# Antibody Fv design against a polymerase beta nucleotidyltransferase domain-containing protein

The target is the polymerase beta nucleotidyltransferase domain-containing protein of Conservatibacter flavescens.

Target sequence: MMFGLTQRVIDKINTVFMAYPEVEKVIIYGSRAKGTFREGSDIDLAMIGEHLNENLRSRIYWQLDDLDTPYLFDLSLLSSITNEKLIADIKRDGQPFYIKNKENE

Starting Fv, numbered sequentially along each chain: VH: EVQLVESGGGLIQPGGSLRLSCAASGLTVRRYAMHWVRQAPGKGLEWVSVLLRAGDTYYADSVKGRFTISRNNSKNTLYLQMNSLRAEDTAIYYCARNLNLALDSWGQGTLVTVSS VL: DIQMTQSPSSVSASVGDRVTITCRASQGIDSELAWYQQKPGKAPQLLIYAASTLQSGVPPRFSGSGSGTDFTLTITSLQPEDFASYYCQQSYSGPRLTFGGGTKVEIK

Structure prediction before any mutation:
Amino acid sequence: MMFGLTQRVIDKINTVFMAYPEVEKVIIYGSRAKGTFREGSDIDLAMIGEHLNENLRSRIYWQLDDLDTPYLFDLSLLSSITNEKLIADIKRDGQPFYIKNKENE
Amino acid sequence: EVQLVESGGGLIQPGGSLRLSCAASGLTVRRYAMHWVRQAPGKGLEWVSVLLRAGDTYYADSVKGRFTISRNNSKNTLYLQMNSLRAEDTAIYYCARNLNLALDSWGQGTLVTVSS
Amino acid sequence: DIQMTQSPSSVSASVGDRVTITCRASQGIDSELAWYQQKPGKAPQLLIYAASTLQSGVPPRFSGSGSGTDFTLTITSLQPEDFASYYCQQSYSGPRLTFGGGTKVEIK
Repeated sequence: MMFGLTQRVIDKINTVFMAYPEVEKVIIYGSRAKGTFREGSDIDLAMIGEHLNENLRSRIYWQLDDLDTPYLFDLSLLSSITNEKLIADIKRDGQPFYIKNKENE
Repeated sequence: EVQLVESGGGLIQPGGSLRLSCAASGLTVRRYAMHWVRQAPGKGLEWVSVLLRAGDTYYADSVKGRFTISRNNSKNTLYLQMNSLRAEDTAIYYCARNLNLALDSWGQGTLVTVSS
Repeated sequence: DIQMTQSPSSVSASVGDRVTITCRASQGIDSELAWYQQKPGKAPQLLIYAASTLQSGVPPRFSGSGSGTDFTLTITSLQPEDFASYYCQQSYSGPRLTFGGGTKVEIK
């Protein structure tokens, strides 16, 4: 169990990301990355990829929302985040959640 | 066992407003993305709007700025507020639950007629 | 926006016939396509999701195939209750959806 999530939930989420070659890496941040989460805490994710755009973010978010999990998702493009406090928090506390092609090795 | 029941349709003049309701049982509205889909008489299906679990909303271009999708979780009810109604908004309006990237449960619809 | 083009717009058929309905997307949508049946005066009902997966309770004479841009719904032995309108729908542009224009299956 990582980030307070079962492997089954993590696998569901990563199956969505694996369908999008544009997603190179995903960072988890917020309470689940810091270890301060509660049982129902949101899953805060920032995606990295040169070819990602808002249309792709919206499609991926849509598929995450359709997963049969009790969790709500906050999905961002790391390159599009402008809040300085949030950027600093992600740099400080963010942890790798998904890395493209590492799952296939 | 899932049941969606739309209400609030009726005859309204152009420029008027109506609020549609979709009462759900056998599912919790907050747990799923919920859609409105409409069908003009004798015509095909047209997607209107969706409300995601976290509260994000999306609209077809033909209704954007005039329609607002919302829900009341304590009443387990989805709503569509329709303002500035036009003749082309005349349709049966269905609510539907999203599951497996498809609309697996539909209400029976409520008729909205926009006519002078 | 992704446009979904269904053909034919209508088909006349007899009980027992094989009926094929096609749906073409204006761009690749992988397998993110659903099929719906709508009988007169009734709400639509989901038949197939993910291009080829039958919804629970749907008779096995219905099948879906295709990926990318070209998709097919097949009814292998048409029954009296299958005379209805059929719609495809893409979810690739999620959360926005687009329906095809519909295909009416009528008694010959």

All structures and outcomes here come from computation, not experiment.

## 1. VL p.Pro95Lys

The binder is altered by VL p.Pro95Lys, and its predicted grip on the target is greatly loosened. In the starting design, Pro95 of CDR-L3 rests against target Trp62. The lysine variant yields no reliable pose, so the cause cannot be read from its contacts.

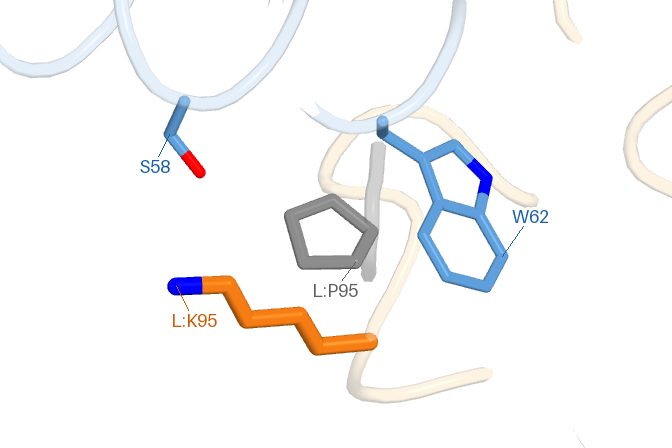
VL p.Pro95Lys beside target Ser58 and Trp62, with the old side chain gray, the new one orange and target residues blue. These views use one predicted model apiece and draw its polar contacts as dashes; some don't hold up in repeat predictions, and the text doesn't count them.

## 2. VH p.Tyr32His

As a variant of the incumbent, VH p.Tyr32His is predicted to be a stronger binder. Neither residue at this CDR-H1 position touches the target consistently, and neighbouring VH Arg31 loses its salt bridge to target Asp68. The contacts do not explain the gain. His32 is carried forward.

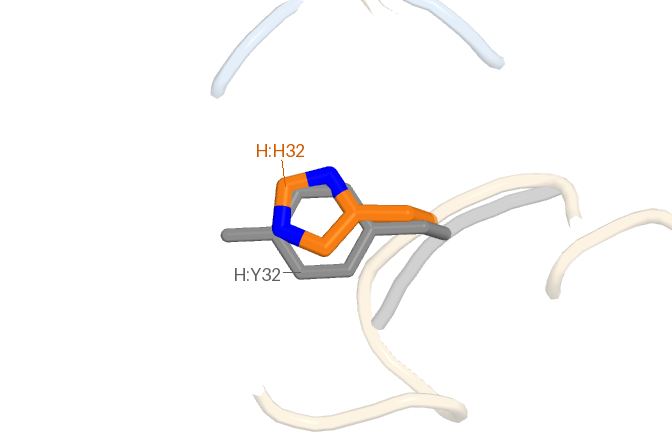
VH p.Tyr32His, with no target residue near enough to draw.

## 3. VH p.Asn98Ser, VL p.Pro95Lys and VL p.Arg96Gln

The set VH p.Asn98Ser, VL p.Pro95Lys and VL p.Arg96Gln far outperforms the incumbent in predicted binding. In CDR-H3, Ser98 keeps the asparagine's hydrogen bond to target Asp66 but gives up its packing on Trp62. VL Lys95 only grazes target Asn55 and Trp62, and Gln96 brushes Trp62 where arginine had no steady contact.

Target Trp62 changes partners: VH Leu101 leaves it, while VH Val50 and Tyr58 close against it. The VL Gly94 backbone also bonds to target Ser58. This repacking may underlie the gain, though no single substitution can be credited. Given step 1, Lys95 apparently depends on its surroundings. All three are carried forward.

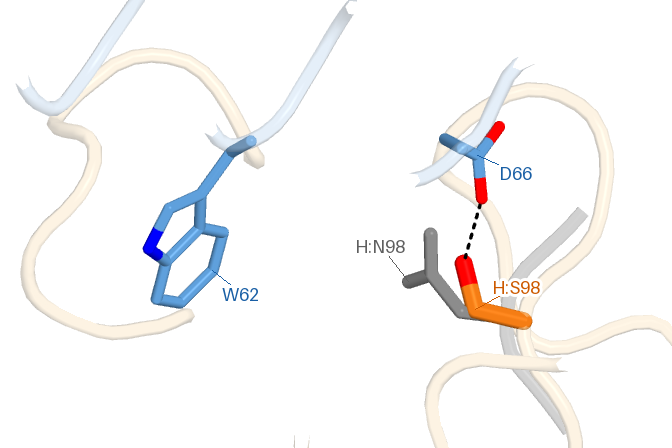
VH p.Asn98Ser beside target Trp62 and Asp66.

## 4. VH p.Tyr58His

Against the incumbent, the VH p.Tyr58His variant loses on predicted affinity. Histidine preserves this CDR-H2 position's packing on target Trp62 and adds a hydrogen bond to it, while VH Leu99 reaches target Asp68. However, VH Asp56 loses its hydrogen bond and packing with target Tyr61, which may outweigh the additions. Tyr58 stays.

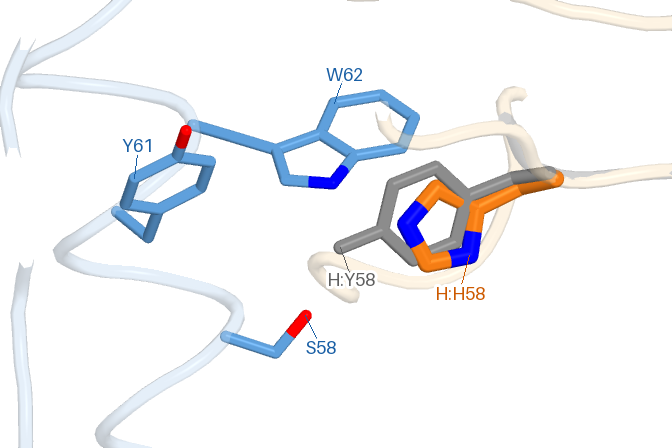
VH p.Tyr58His among target Ser58, Tyr61 and Trp62.

## 5. VH p.Arg53Ser

VH p.Arg53Ser loosens the binder's modelled grip. Arg53 of CDR-H2 forms a salt bridge with target Asp65, packs against Asp65 and Leu72, and hydrogen-bonds to the backbone of Asp65, Thr69 and Tyr71. Serine still bonds to Asp65 but lacks the charge and reach for the rest. VH Asp56 also lets go of target Tyr61. New contacts from VH Arg31 and Ala54 apparently do not compensate, and the incumbent stands.

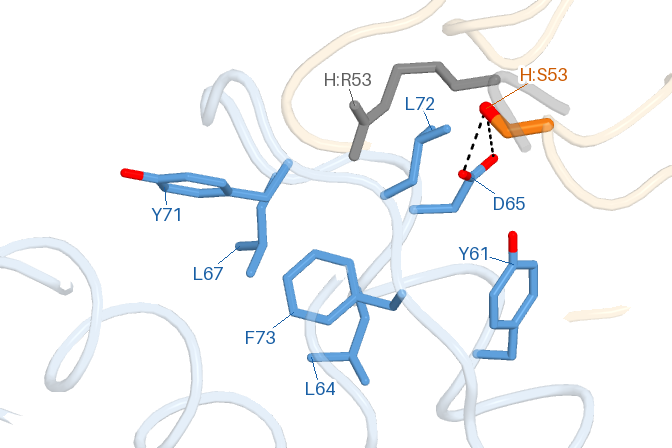
VH p.Arg53Ser with target residues including Asp65, Tyr71 and Leu72.

## 6. VH p.Asp56Arg

The VH p.Asp56Arg variant is expected to bind much more weakly than the incumbent. Asp56 of CDR-H2 packs on target Tyr61 and hydrogen-bonds to it. Arginine keeps only the packing and brings a positive charge close to target Arg57, so repulsion probably compounds the lost bond. The VL Gly94 backbone also loses a bond to target Trp62. Asp56 is retained.

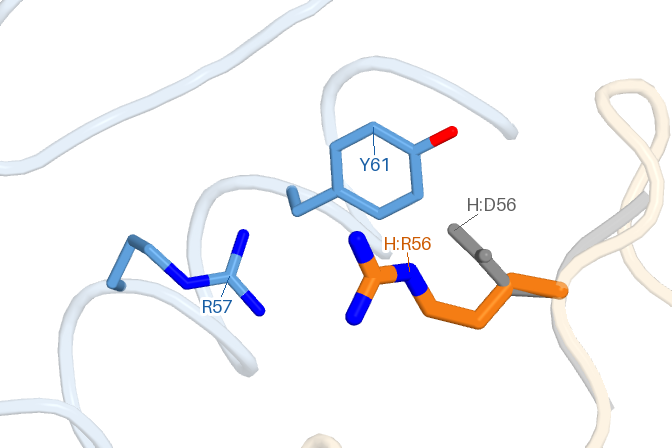
VH p.Asp56Arg beside target Arg57 and Tyr61.

## 7. VL p.Glu32Tyr

With VL p.Glu32Tyr, the design outperforms the incumbent in predicted binding. Glu32 of CDR-L1 hydrogen-bonds to target Gln63. Tyrosine does so too and also packs against it, plausibly helping by burying more surface while keeping a polar partner for the amide. Elsewhere, VH Ala54 meets target Leu72 and VH Tyr58 bonds to target Ser58, although VL Tyr92 loses its side-chain bond to target Arg59. Tyr32 is carried forward.

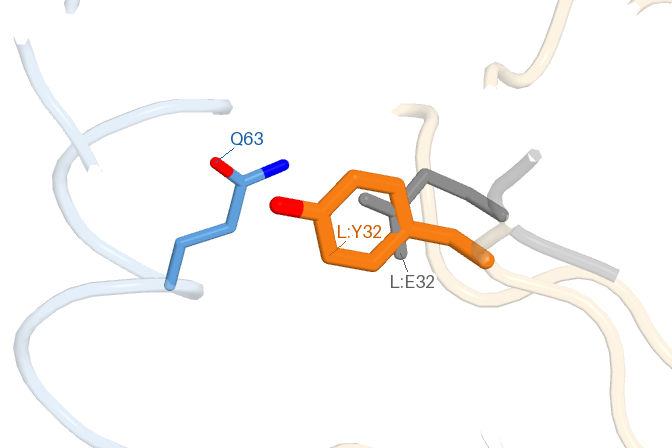
VL p.Glu32Tyr beside target Gln63.

## 8. VL p.Gly94Arg

Against the incumbent, VL p.Gly94Arg loses heavily on computed affinity. Gly94 of CDR-L3 makes backbone hydrogen bonds to target Ser58 and Trp62, whereas arginine merely packs on Trp62. The pose shifts, and although new bonds form elsewhere, VH Val50 leaves target Trp62 and VH Leu52 leaves Tyr61 and Asp65. Having no side chain probably lets glycine bring the loop close to the target helix. It stays.

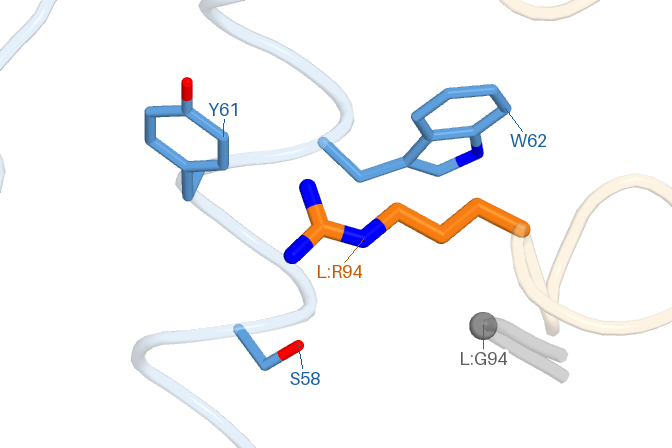
VL p.Gly94Arg near target Ser58, Tyr61 and Trp62, with the old binder overlaid on the new pose.

## 9. VH p.Arg53Ser

The binder, now carrying VL Tyr32, is altered by VH p.Arg53Ser, and its predicted grip is greatly loosened. Serine again keeps hydrogen bonds only to target Asp65, forfeiting the salt bridge and the hold on the Thr69–Leu72 loop. VH Ala54 moves from target Leu72 to Tyr61, and VH Asp56 loses its bond to Tyr61. A loss in both backgrounds suggests that arginine is an anchor, and it is kept.

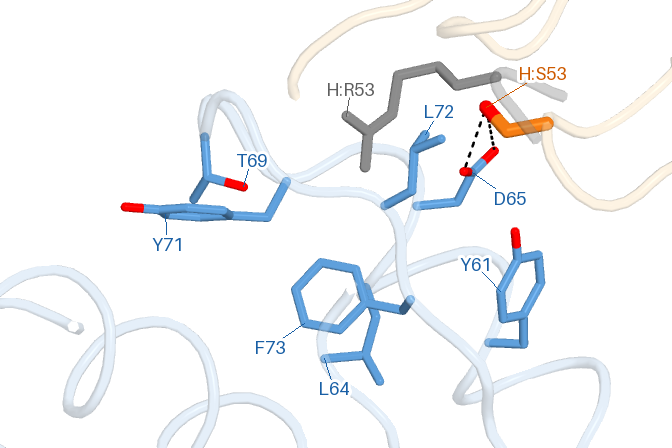
VH p.Arg53Ser with target residues including Asp65, Thr69, Tyr71 and Leu72.

## 10. VL p.Asp30Asn

As a variant of the incumbent, VL p.Asp30Asn is predicted to bind about equally well. Asp30 of CDR-L1 has no steady contact, and asparagine only skims target Ala19, while VL Tyr92 gains packing on target Tyr20. Charge seems to matter little at this peripheral position. The incumbent keeps Asp30.

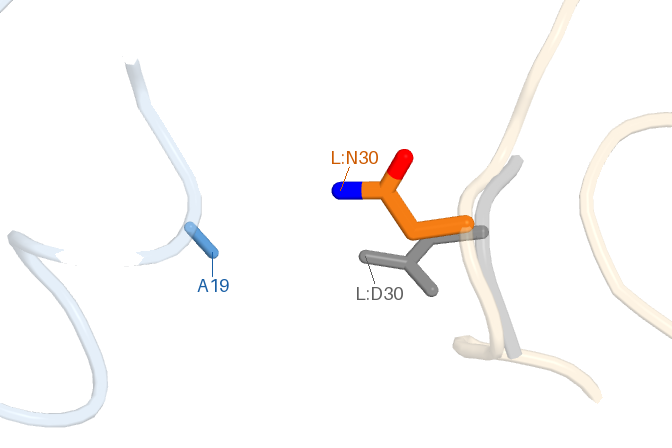
VL p.Asp30Asn beside target Ala19.

## 11. VL p.Lys95Pro

The reversion VL p.Lys95Pro falls far short of the incumbent in modelled binding. Lys95, which now hydrogen-bonds to target Asn55, gives way to a proline resting on Trp62. As in the starting design, VH Leu101 packs on Trp62 and VH Val50 does not. VH Ala54 and Asp56 also lose their packing on target Leu72 and Tyr61. In this background lysine appears to support the rearranged interface, and it stays.

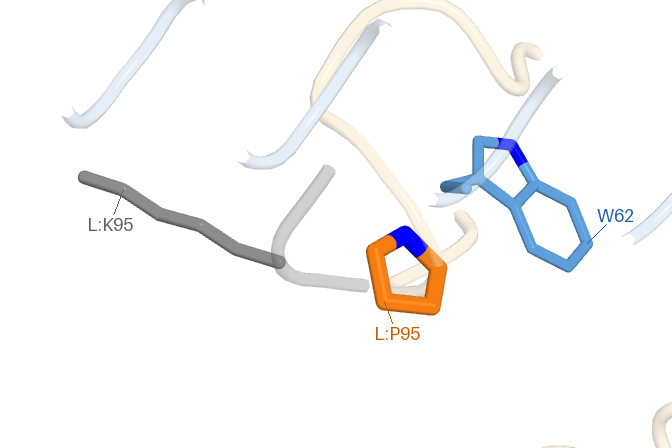
VL p.Lys95Pro beside target Trp62, with the old binder overlaid on the new pose.

## 12. VH p.Leu101Phe, VL p.Lys95Arg and VL p.Gln96Arg

The variant combining VH p.Leu101Phe, VL p.Lys95Arg and VL p.Gln96Arg loses by a wide margin on predicted affinity. In the incumbent, Leu101 of CDR-H3 packs on target Gln63 and Asp66 and bonds to Asp66 through its backbone, while VL Lys95 reaches Asn55 and Gln96 brushes Trp62. The variant has no dependable pose. Crowding by larger side chains is possible, but the loss cannot be assigned to any one. None is kept.

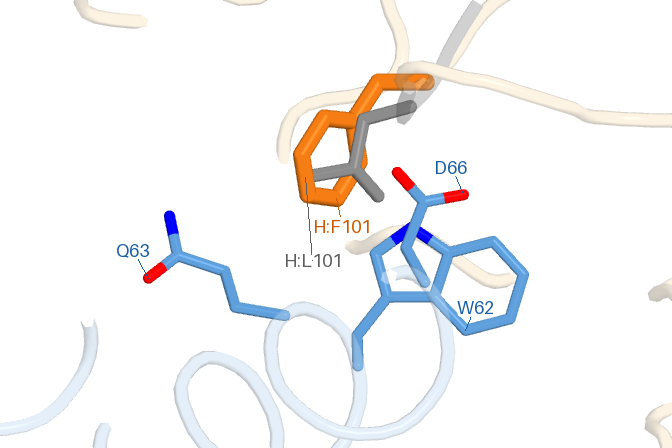
VH p.Leu101Phe near target Trp62, Gln63 and Asp66.

## 13. VH p.Ser98Thr, VL p.Lys95Pro and VL p.Leu97Phe

Together, VH p.Ser98Thr, VL p.Lys95Pro and VL p.Leu97Phe greatly loosen the computed grip. Thr98 only grazes target Asp66, to which serine hydrogen-bonds. Pro95 again trades the bond to target Asn55 for packing on Trp62, and Phe97 loses leucine's faint touch on Trp62. Proline alone causes a large predicted loss in step 11, so the other two cannot be judged separately. The incumbent stands.

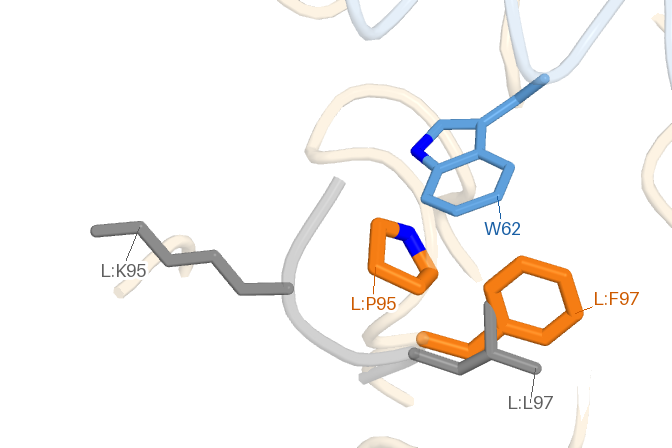
VL p.Lys95Pro and VL p.Leu97Phe near target Trp62, with the old binder overlaid on the new pose.

## 14. VL p.Tyr92Ser

The VL p.Tyr92Ser variant is predicted to be a weaker binder than the incumbent. Serine preserves this CDR-L3 position's backbone hydrogen bond to target Arg59 but loses the packing against it. Aromatic rings pair well with arginine's long, flat-ended side chain, so the missing ring is the likely cause. Tyr92 remains.

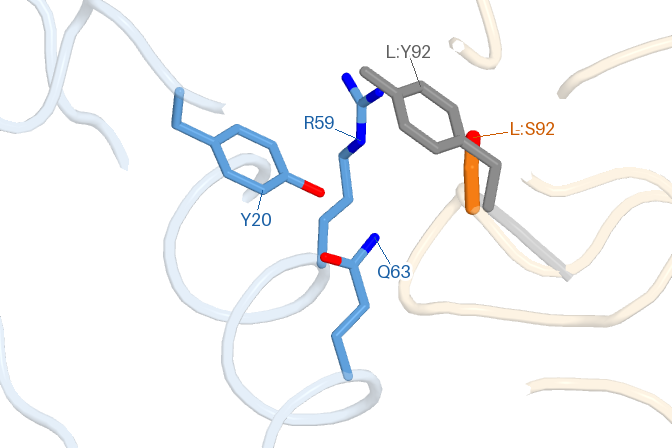
VL p.Tyr92Ser near target Tyr20, Arg59 and Gln63.

## 15. VL p.Lys95Tyr

VL p.Lys95Tyr substantially underperforms the incumbent in predicted binding. In place of lysine's bond to target Asn55, tyrosine packs on Trp62, Asp65 and Asp66 and hydrogen-bonds to the aspartates. These contacts come with a shifted pose, in which VH Val50 leaves target Trp62 and VH Leu52 leaves Tyr61 and Asp65. Displacing CDR-H2 probably costs more than the ring gains. Lys95 is retained.

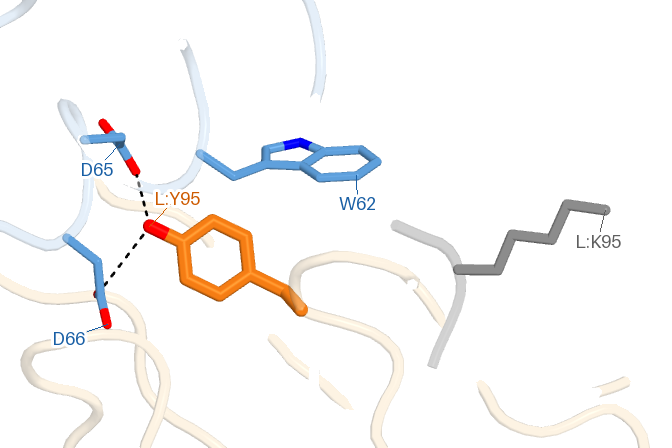
VL p.Lys95Tyr among target Trp62, Asp65 and Asp66, with the old binder overlaid on the new pose.

## The final design and what the target asks for

The best design is the incumbent from step 7, carrying VH p.Tyr32His and p.Asn98Ser with VL p.Glu32Tyr, p.Pro95Lys and p.Arg96Gln. It is predicted to bind far better than the starting design, with a confidently modelled interface.

Final sequence: VH: EVQLVESGGGLIQPGGSLRLSCAASGLTVRRHAMHWVRQAPGKGLEWVSVLLRAGDTYYADSVKGRFTISRNNSKNTLYLQMNSLRAEDTAIYYCARSLNLALDSWGQGTLVTVSS VL: DIQMTQSPSSVSASVGDRVTITCRASQGIDSYLAWYQQKPGKAPQLLIYAASTLQSGVPPRFSGSGSGTDFTLTITSLQPEDFASYYCQQSYSGKQLTFGGGTKVEIK

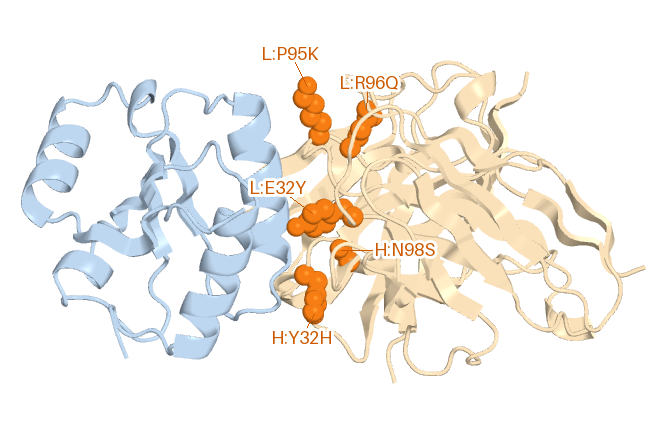
The final complex, with the target pale blue, the binder pale orange and side chains that differ from the start as orange spheres.

The predictions favor a binder lying along the target's Asn55–Asp66 helical stretch, with VH Val50, Leu52 and Tyr58 providing hydrophobic and aromatic cover for Trp62. They favor a long, positive side chain at VH 53, spanning target Asp65 and the following loop, and an acidic one at VH 56 for target Tyr61. Target Asp66 is met by the small hydroxyl of VH Ser98 and the backbone of VH Asn100 and Leu101. In VL, tyrosines at 32 and 92 suit target Gln63 and Arg59, and glycine at 94 suits the close approach to Ser58 and Trp62. Lysine at VL 95 reaches target Asn55, but is favored only in designs that also carry VH Ser98 and VL Gln96.

The predictions disfavor positive charge beside target Arg57, serine in place of VH Arg53 or VL Tyr92, and histidine at VH 58. They also weigh against arginine at VL 94 and proline or tyrosine at VL 95 in this final background, where each gains packing on target Trp62 while CDR-H2 loses part of its hold.